# Changing a minibinder against ribosomal protein uS8

The target was small ribosomal subunit protein uS8 from Candidatus Roizmanbacteria.

Target sequence: MNNPFVDLIIRIKNGYGARKMKISVQYSRFNQDILQILKKNKYITDYKIEGIGAKKNISVTLAYNQNEPVVSGVKLASRSGRRIYSKAKDLEPVLGGLGMVVLSTPKGVITDKEARKMKVGGELLFKIW

Starting binder sequence: MYSDEELLEMAKHAMNRSGPNTGISRERRAEIIEAAFARYFEHKDEYEDPYEAAADLYVTIMMKINAKAEEREDGGELSDEEMEELVEAVLQ

All structures and binding outcomes here were computed, and none was checked by experiment.

## Round 1: A14Y+G19E+E52Y

In the starting binder, the first parent, A14 in helix 1 lay against target P106, loop residue G19 made a backbone hydrogen bond to target R83, and E52 in helix 3 touched target K119. Predicted binding was sharply reduced, and the variant could not be placed reliably on the target. Tyrosine may have been too large for the space beside P106, though either of the other changes could have been responsible.

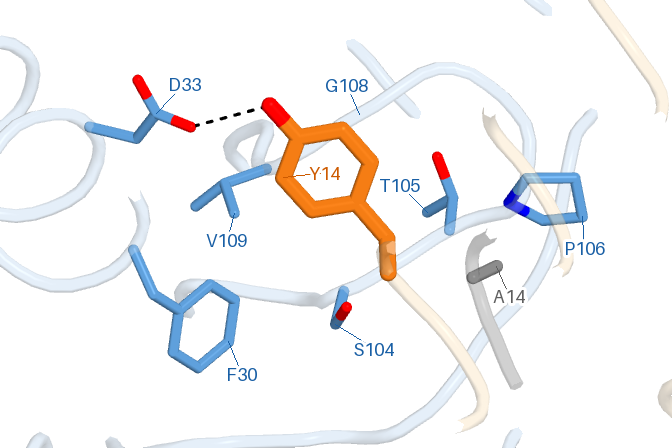
A14Y near target F30, S104 and P106, with the old side chain in gray, the new one in orange and target residues in blue. Throughout, dashed lines are the polar contacts of just the one model drawn; a bond that most other predictions lack is treated as absent in the text.

## Round 2: R17N+P20Y

Binder R17 in helix 1 touched target F30 and G108 and hydrogen-bonded to S104 and the T105 backbone. Binder P20, in the loop, only grazed target M1 and R83. Predicted binding was essentially unchanged, so the parent stayed.

The new N17 kept only the F30 contact, Y20 brushed target R83, Y85 and E123, and binder G19 and N66 lost their hydrogen bonds to R83. The contacts did not explain why these losses cost so little.

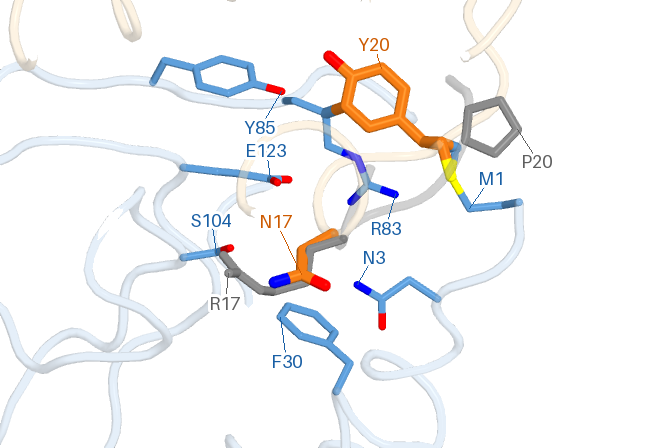
R17N+P20Y beside target F30, R83, Y85, S104 and E123.

## Round 3: D56Q+M62Q

Along helix 3, binder D56 rested against target K87 and binder M62 against target Y85. The calculation strongly disfavored the pair and gave no dependable complex. Removing a negative charge near a lysine could have hurt, as could putting a polar amide against an aromatic ring.

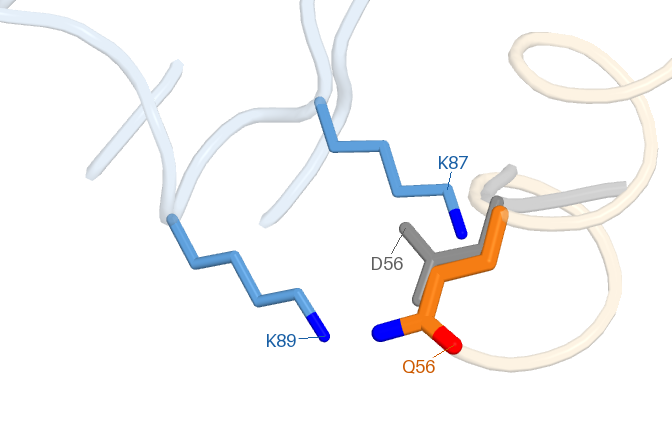
D56Q overlaid on the parent's pose, with target K87 and K89.

## Round 4: R17H+P20W+V59Y

Binder R17 bonded to target S104 and T105, P20 sat at the edge of the interface, and V59 in helix 3 nestled against target S86, K87 and G121. Computed binding went far down, leaving the binding mode uncertain. Since positions 17 and 20 had tolerated other replacements, crowding by Y59 was a reasonable suspect, though it was not isolated.

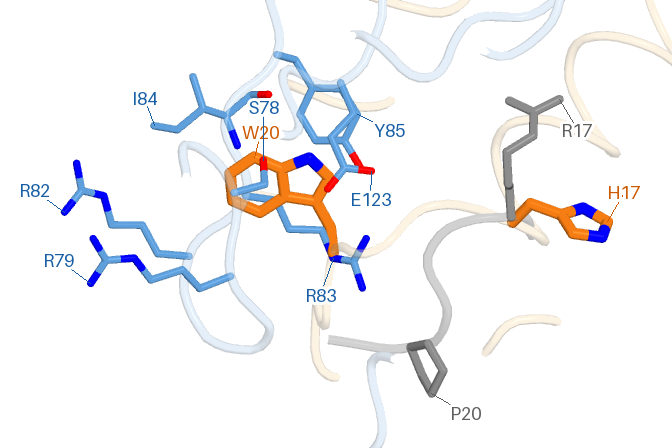
R17H+P20W superimposed on the parent's pose, near target R82, R83, Y85 and E123.

## Round 5: A11Q+S18V+A55D

In helix 1, binder A11 lightly touched target P106, while binder S18 hydrogen-bonded to target E123 and, through its backbone, to R83. Binder A55 in helix 3 met target V120. This variant was predicted to bind much worse, and no trustworthy arrangement emerged. Valine lacks serine's hydroxyl, and aspartate would put a charge against nonpolar V120, so both were plausible causes.

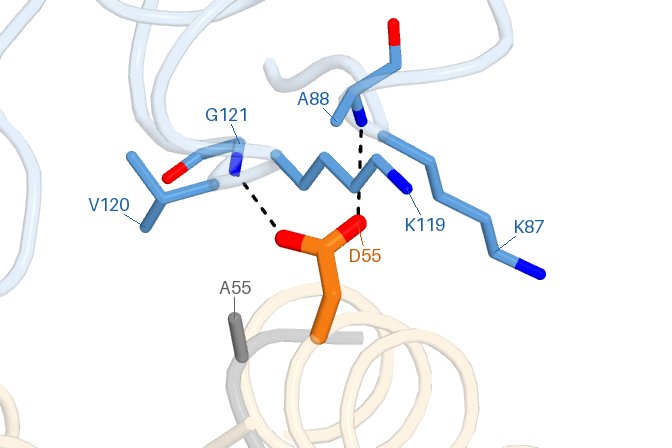
A55D with target K87, K119, V120 and G121.

## Round 6: G19A+N66D

Both binder residues hydrogen-bonded to target R83, G19 through its own backbone and N66, in helix 3, to the arginine's backbone. Predicted binding improved, and this variant became the parent.

The new A19 preserved the backbone bond, while D66 formed a salt bridge with R83. Charge pairing was a likely contributor, but alanine may also have helped by making the loop less flexible.

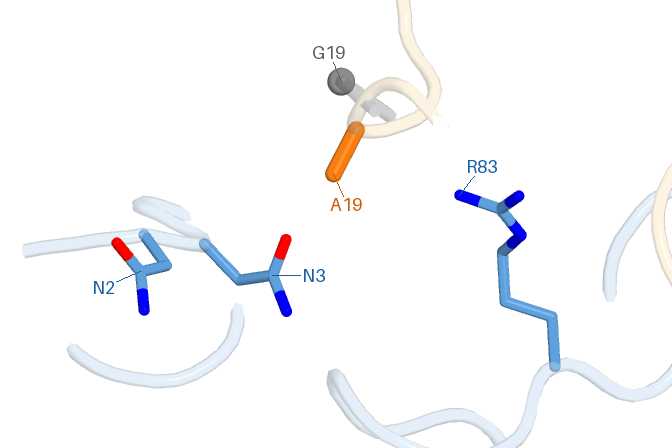
G19A next to target N2, N3 and R83.

## Round 7: N21Y+T60D

Binder loop residue N21 hydrogen-bonded to target R83. Binder T60 in helix 3, originally hydrogen-bonded to target K87, only skimmed it in this parent. Computed binding went up, and both changes were carried forward.

Y21 now lay against R83 and D60 made a salt bridge with K87, although the bridge from binder D66 to R83 disappeared. An aromatic ring suits arginine's flat guanidinium group and a carboxylate suits lysine, so together the new contacts probably outweighed that loss.

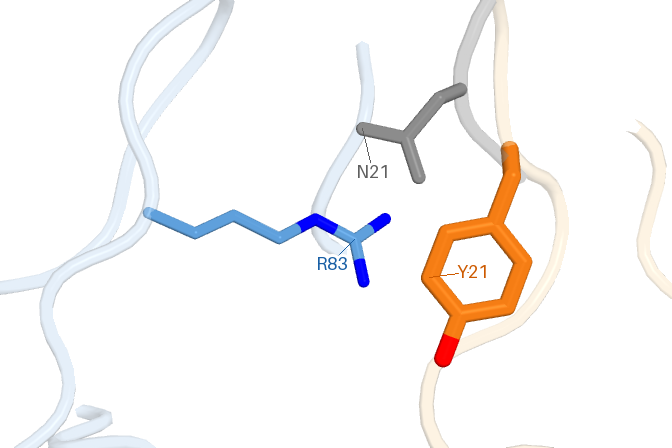
N21Y alongside target R83.

## Round 8: A11L+A14E+A55L

Binder A11 and A14 faced target P106, the former only loosely, and binder A55 contacted target V120. Enlarging these alanines was heavily disfavored by the calculation.

Each new side chain reached P106. E14 also touched target T105 and hydrogen-bonded to S104, and L55 retained V120. Binder R17 gained a salt bridge with target E123 but lost its bond to the T105 backbone, while target K107 lost its hydrogen bond with binder Y2 and its packing with binder M10. The extra bulk may have disturbed a close fit despite the added contacts.

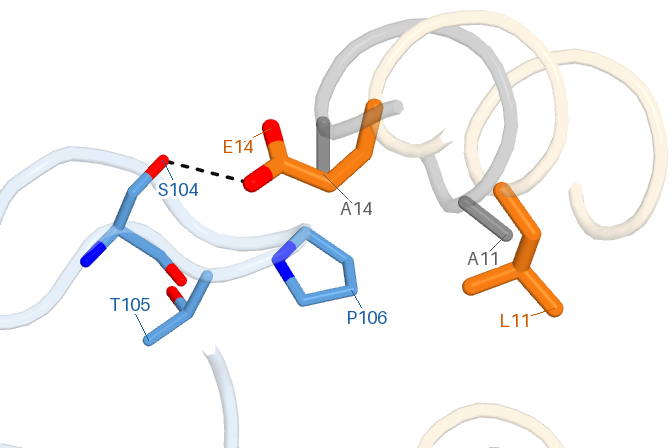
A11L+A14E facing target S104, T105 and P106.

## Round 9: Y21W+E52Y+M63F

In the parent, Y21 leaned on target R83, E52 on target K119, and M63 in helix 3 on target Y85. Predicted binding fell steeply, and the model offered no reliable contacts to inspect. E52Y had also appeared in round 1, hinting that an acid near K119 mattered, but it had company both times.

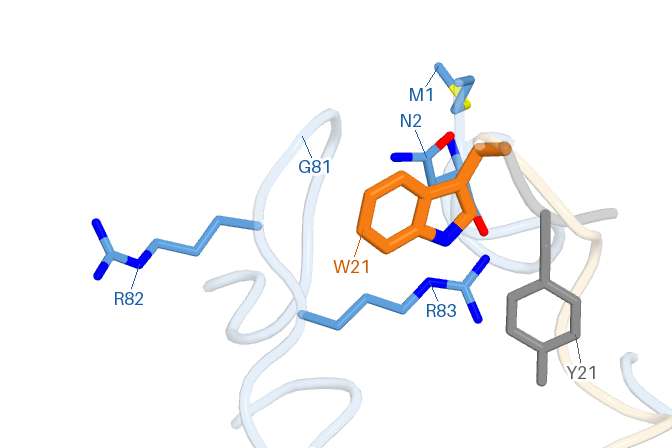
Y21W laid over the parent's pose, with target G81, R82 and R83.

## Round 10: S18K+V59S+D66M

Binder S18 bonded to target E123 and R83, binder V59 fitted against target S86, K87 and G121, and binder D66 now touched target Y85. The combination was predicted to bind far worse, with no convincing placement. Lysine could in principle pair with E123 but may have been too long, while serine would give up valine's nonpolar packing.

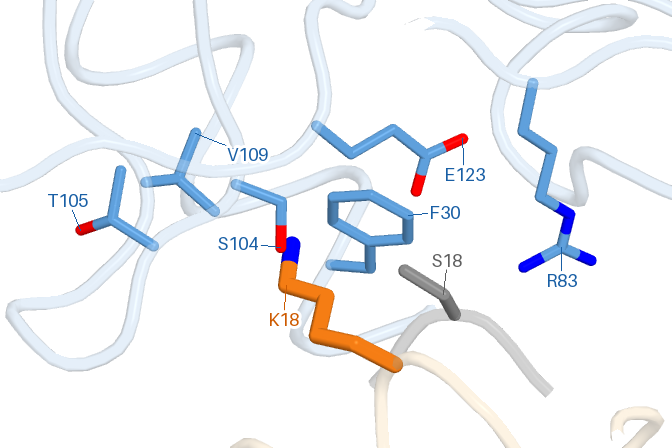
S18K in the parent's pose, among target F30, R83, S104 and E123.

## Round 11: A19F+V59K

Binder A19 no longer had a consistent target partner, whereas V59 remained seated by target S86, K87 and G121. Computed binding dropped a long way, and the complex was poorly defined. A lysine at 59 would bring a long, positive side chain next to K87, a likely penalty, although phenylalanine could also have upset the loop.

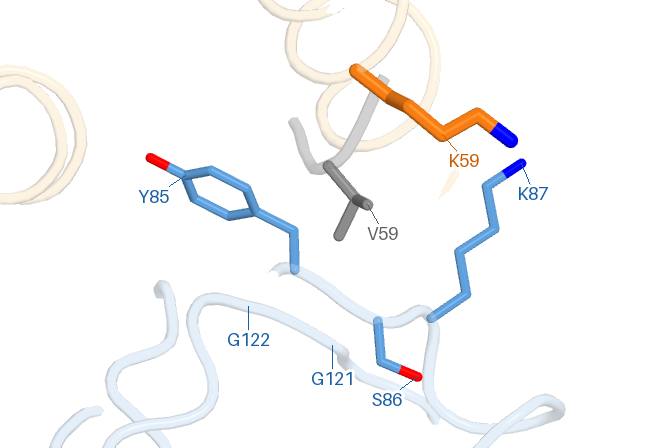
V59K overlaid on the parent's pose, with target Y85, S86, K87 and G121.

## Round 12: D56E+Y58L

In helix 3, binder D56 contacted target K87 and binder Y58 lay against target P106. The calculation strongly disfavored these changes and could not settle the binder's position. Aromatic rings pair well with proline, so leucine may have been a poor substitute. The longer acid at 56 could have contributed despite keeping its charge.

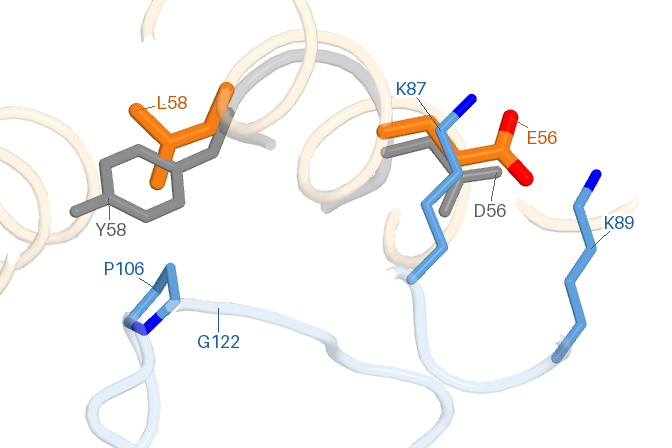
D56E+Y58L mapped onto the parent's pose, near target K87, K89, P106 and G122.

## Round 13: F37Y+Y40F+M63K

Binder F37 and Y40 in helix 2 had no persistent contact with the target, while M63 rested on target Y85. The variant was predicted to bind better and became the new parent.

Y37 and F40 still stayed out of the interface, and K63 kept the Y85 contact. Binder V59 now reached Y85 too, while binder Y2 lost its hydrogen bond to target K107. Lysine's methylene groups can lie along a ring with the charged tip in solvent, but the helix 2 changes might equally have helped by adjusting the fold.

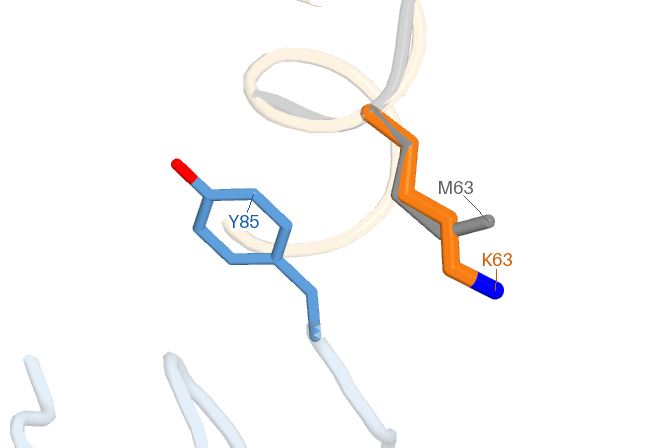
M63K beside target Y85.

## Round 14: A14T+R17G+K63V

Binder A14 touched target P106, and binder K63 touched target Y85. Binder R17 spanned target F30, G108 and V109 while bonding to S104 and the T105 backbone. Predicted binding was greatly reduced, with no credible docking geometry. Glycine would remove even the F30 contact that asparagine had kept, and all three replacements tend to form helices less readily, which may have compounded the loss.

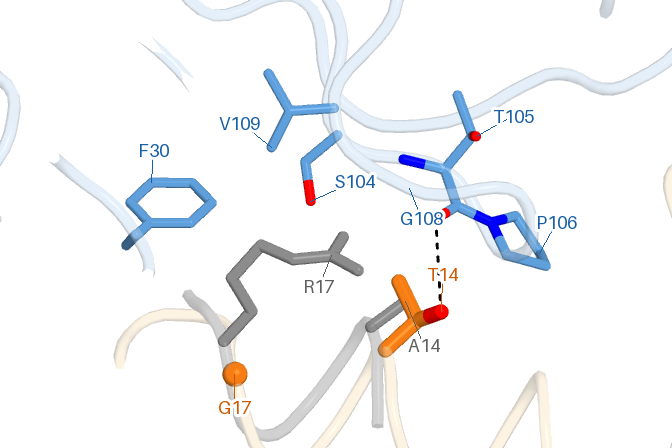
A14T+R17G with target F30, S104, T105, P106 and V109.

## Round 15: Y2D+D66W

Near the binder's N terminus, Y2 made only glancing contact with target K107. Binder D66 both touched and hydrogen-bonded to target Y85. Computed binding went down sharply.

D2 had no stable partner, while W66 kept both Y85 interactions and reached target R83. Binder Y51 gained contact with target V120, and binder E52 lost target K119. These contacts did not readily explain so large a drop, though losing negative charge near R83 may have mattered.

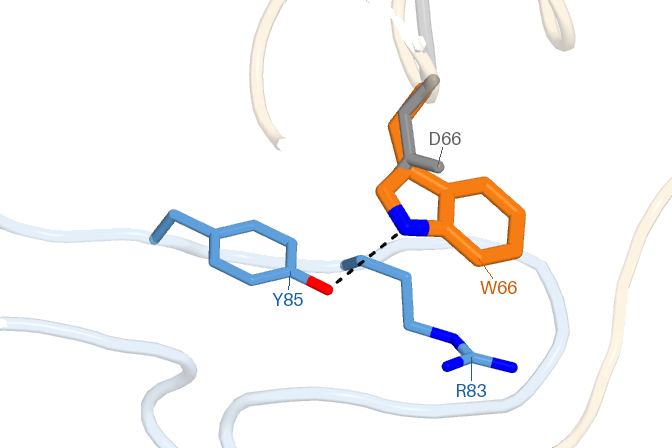
D66W next to target R83 and Y85.

## Round 16: S18E+V59A

Binder S18 still bonded to target E123 and R83, and binder V59 was surrounded by target Y85, S86, K87 and G121. The pair was strongly disfavored by the calculation, which left the interface unresolved. Glutamate might have repelled E123, and alanine might have left a gap where valine had fitted.

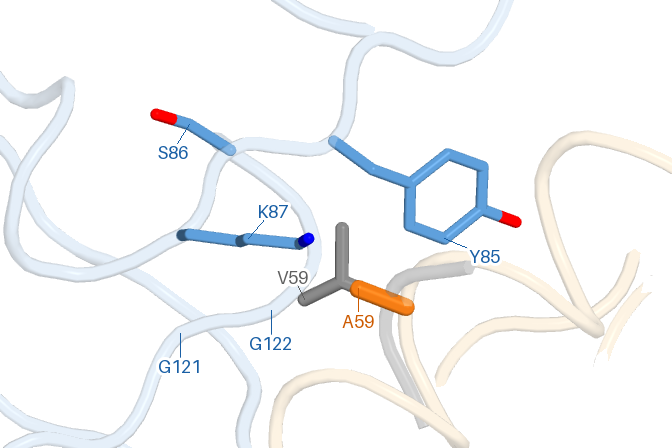
V59A superimposed on the parent's pose, with target Y85, S86, K87 and G121.

## Round 17: M10L+K63E

Binder M10 in helix 1 lay across target P106 and K107, and binder K63 ran along target Y85. Predicted binding was reduced, though less severely than in the previous round.

L10 held P106 but not K107, and E63 still touched Y85. Leucine's shorter reach or the charge reversal at 63 could have accounted for the decline.

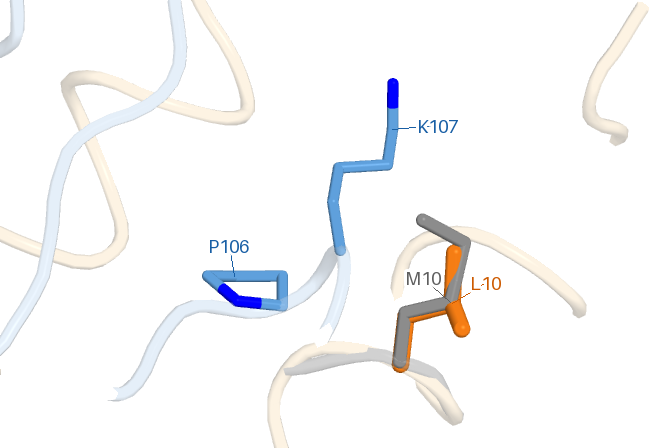
M10L near target P106 and K107.

## Round 18: M10Y+A11M+D56Q

Binder M10 covered target P106 and K107, binder A11 just reached P106, and binder D56 sat against target K87. Computed binding fell by a wide margin, and the binder's placement was unreliable. Crowding around P106 was one possibility, and neutralizing D56, as in round 3, was another.

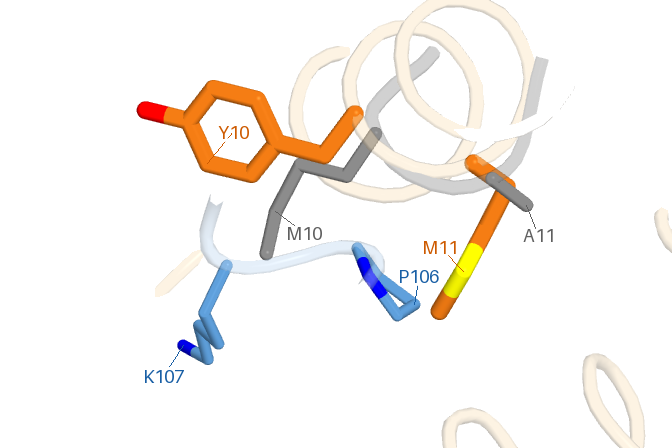
M10Y+A11M opposite target P106 and K107.

## The final design

The best design came from round 13 and carried G19A+N21Y+F37Y+Y40F+T60D+M63K+N66D. It was predicted to bind far better than the start, with a confidently modelled interface.

Final sequence: MYSDEELLEMAKHAMNRSAPYTGISRERRAEIIEAAYARFFEHKDEYEDPYEAAADLYVDIMKKIDAKAEEREDGGELSDEEMEELVEAVLQ

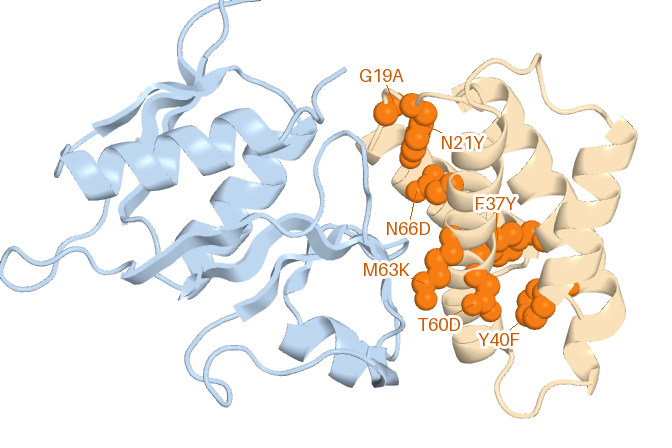
The whole final complex, with the target in pale blue, the binder in pale orange and side chains that differ from the start as orange spheres.

## What this target wants from a binder

The predictions favored acids near the target's basic residues, with binder D56 and D60 at target K87 and binder E52 at target K119. They also favored a design with binder Y21 against target R83. Target Y85 was covered by the flexible chains of binder M62 and K63 and hydrogen-bonded to binder D66.

The rest of the favored interface came from the starting design. Binder M10, A14 and Y58 supplied a long nonpolar chain, a small one and a ring around target P106. Compact, nonpolar A55 and V59 met target V120 and G121, respectively, and the small polar S18 bonded to target E123. Binder R17 linked target F30, S104 and T105, although asparagine was tolerated there alongside P20Y.

The calculation disfavored every variant that enlarged binder A11, A14 or A55, or that replaced S18, E52, D56, Y58 or V59. Because changes always came in groups, these preferences remained inferences. Overall, the predictions favored preserving the close-fitting small residues and adding complementary charge around them, while extra bulk at those spots was disfavored even when it made new contacts.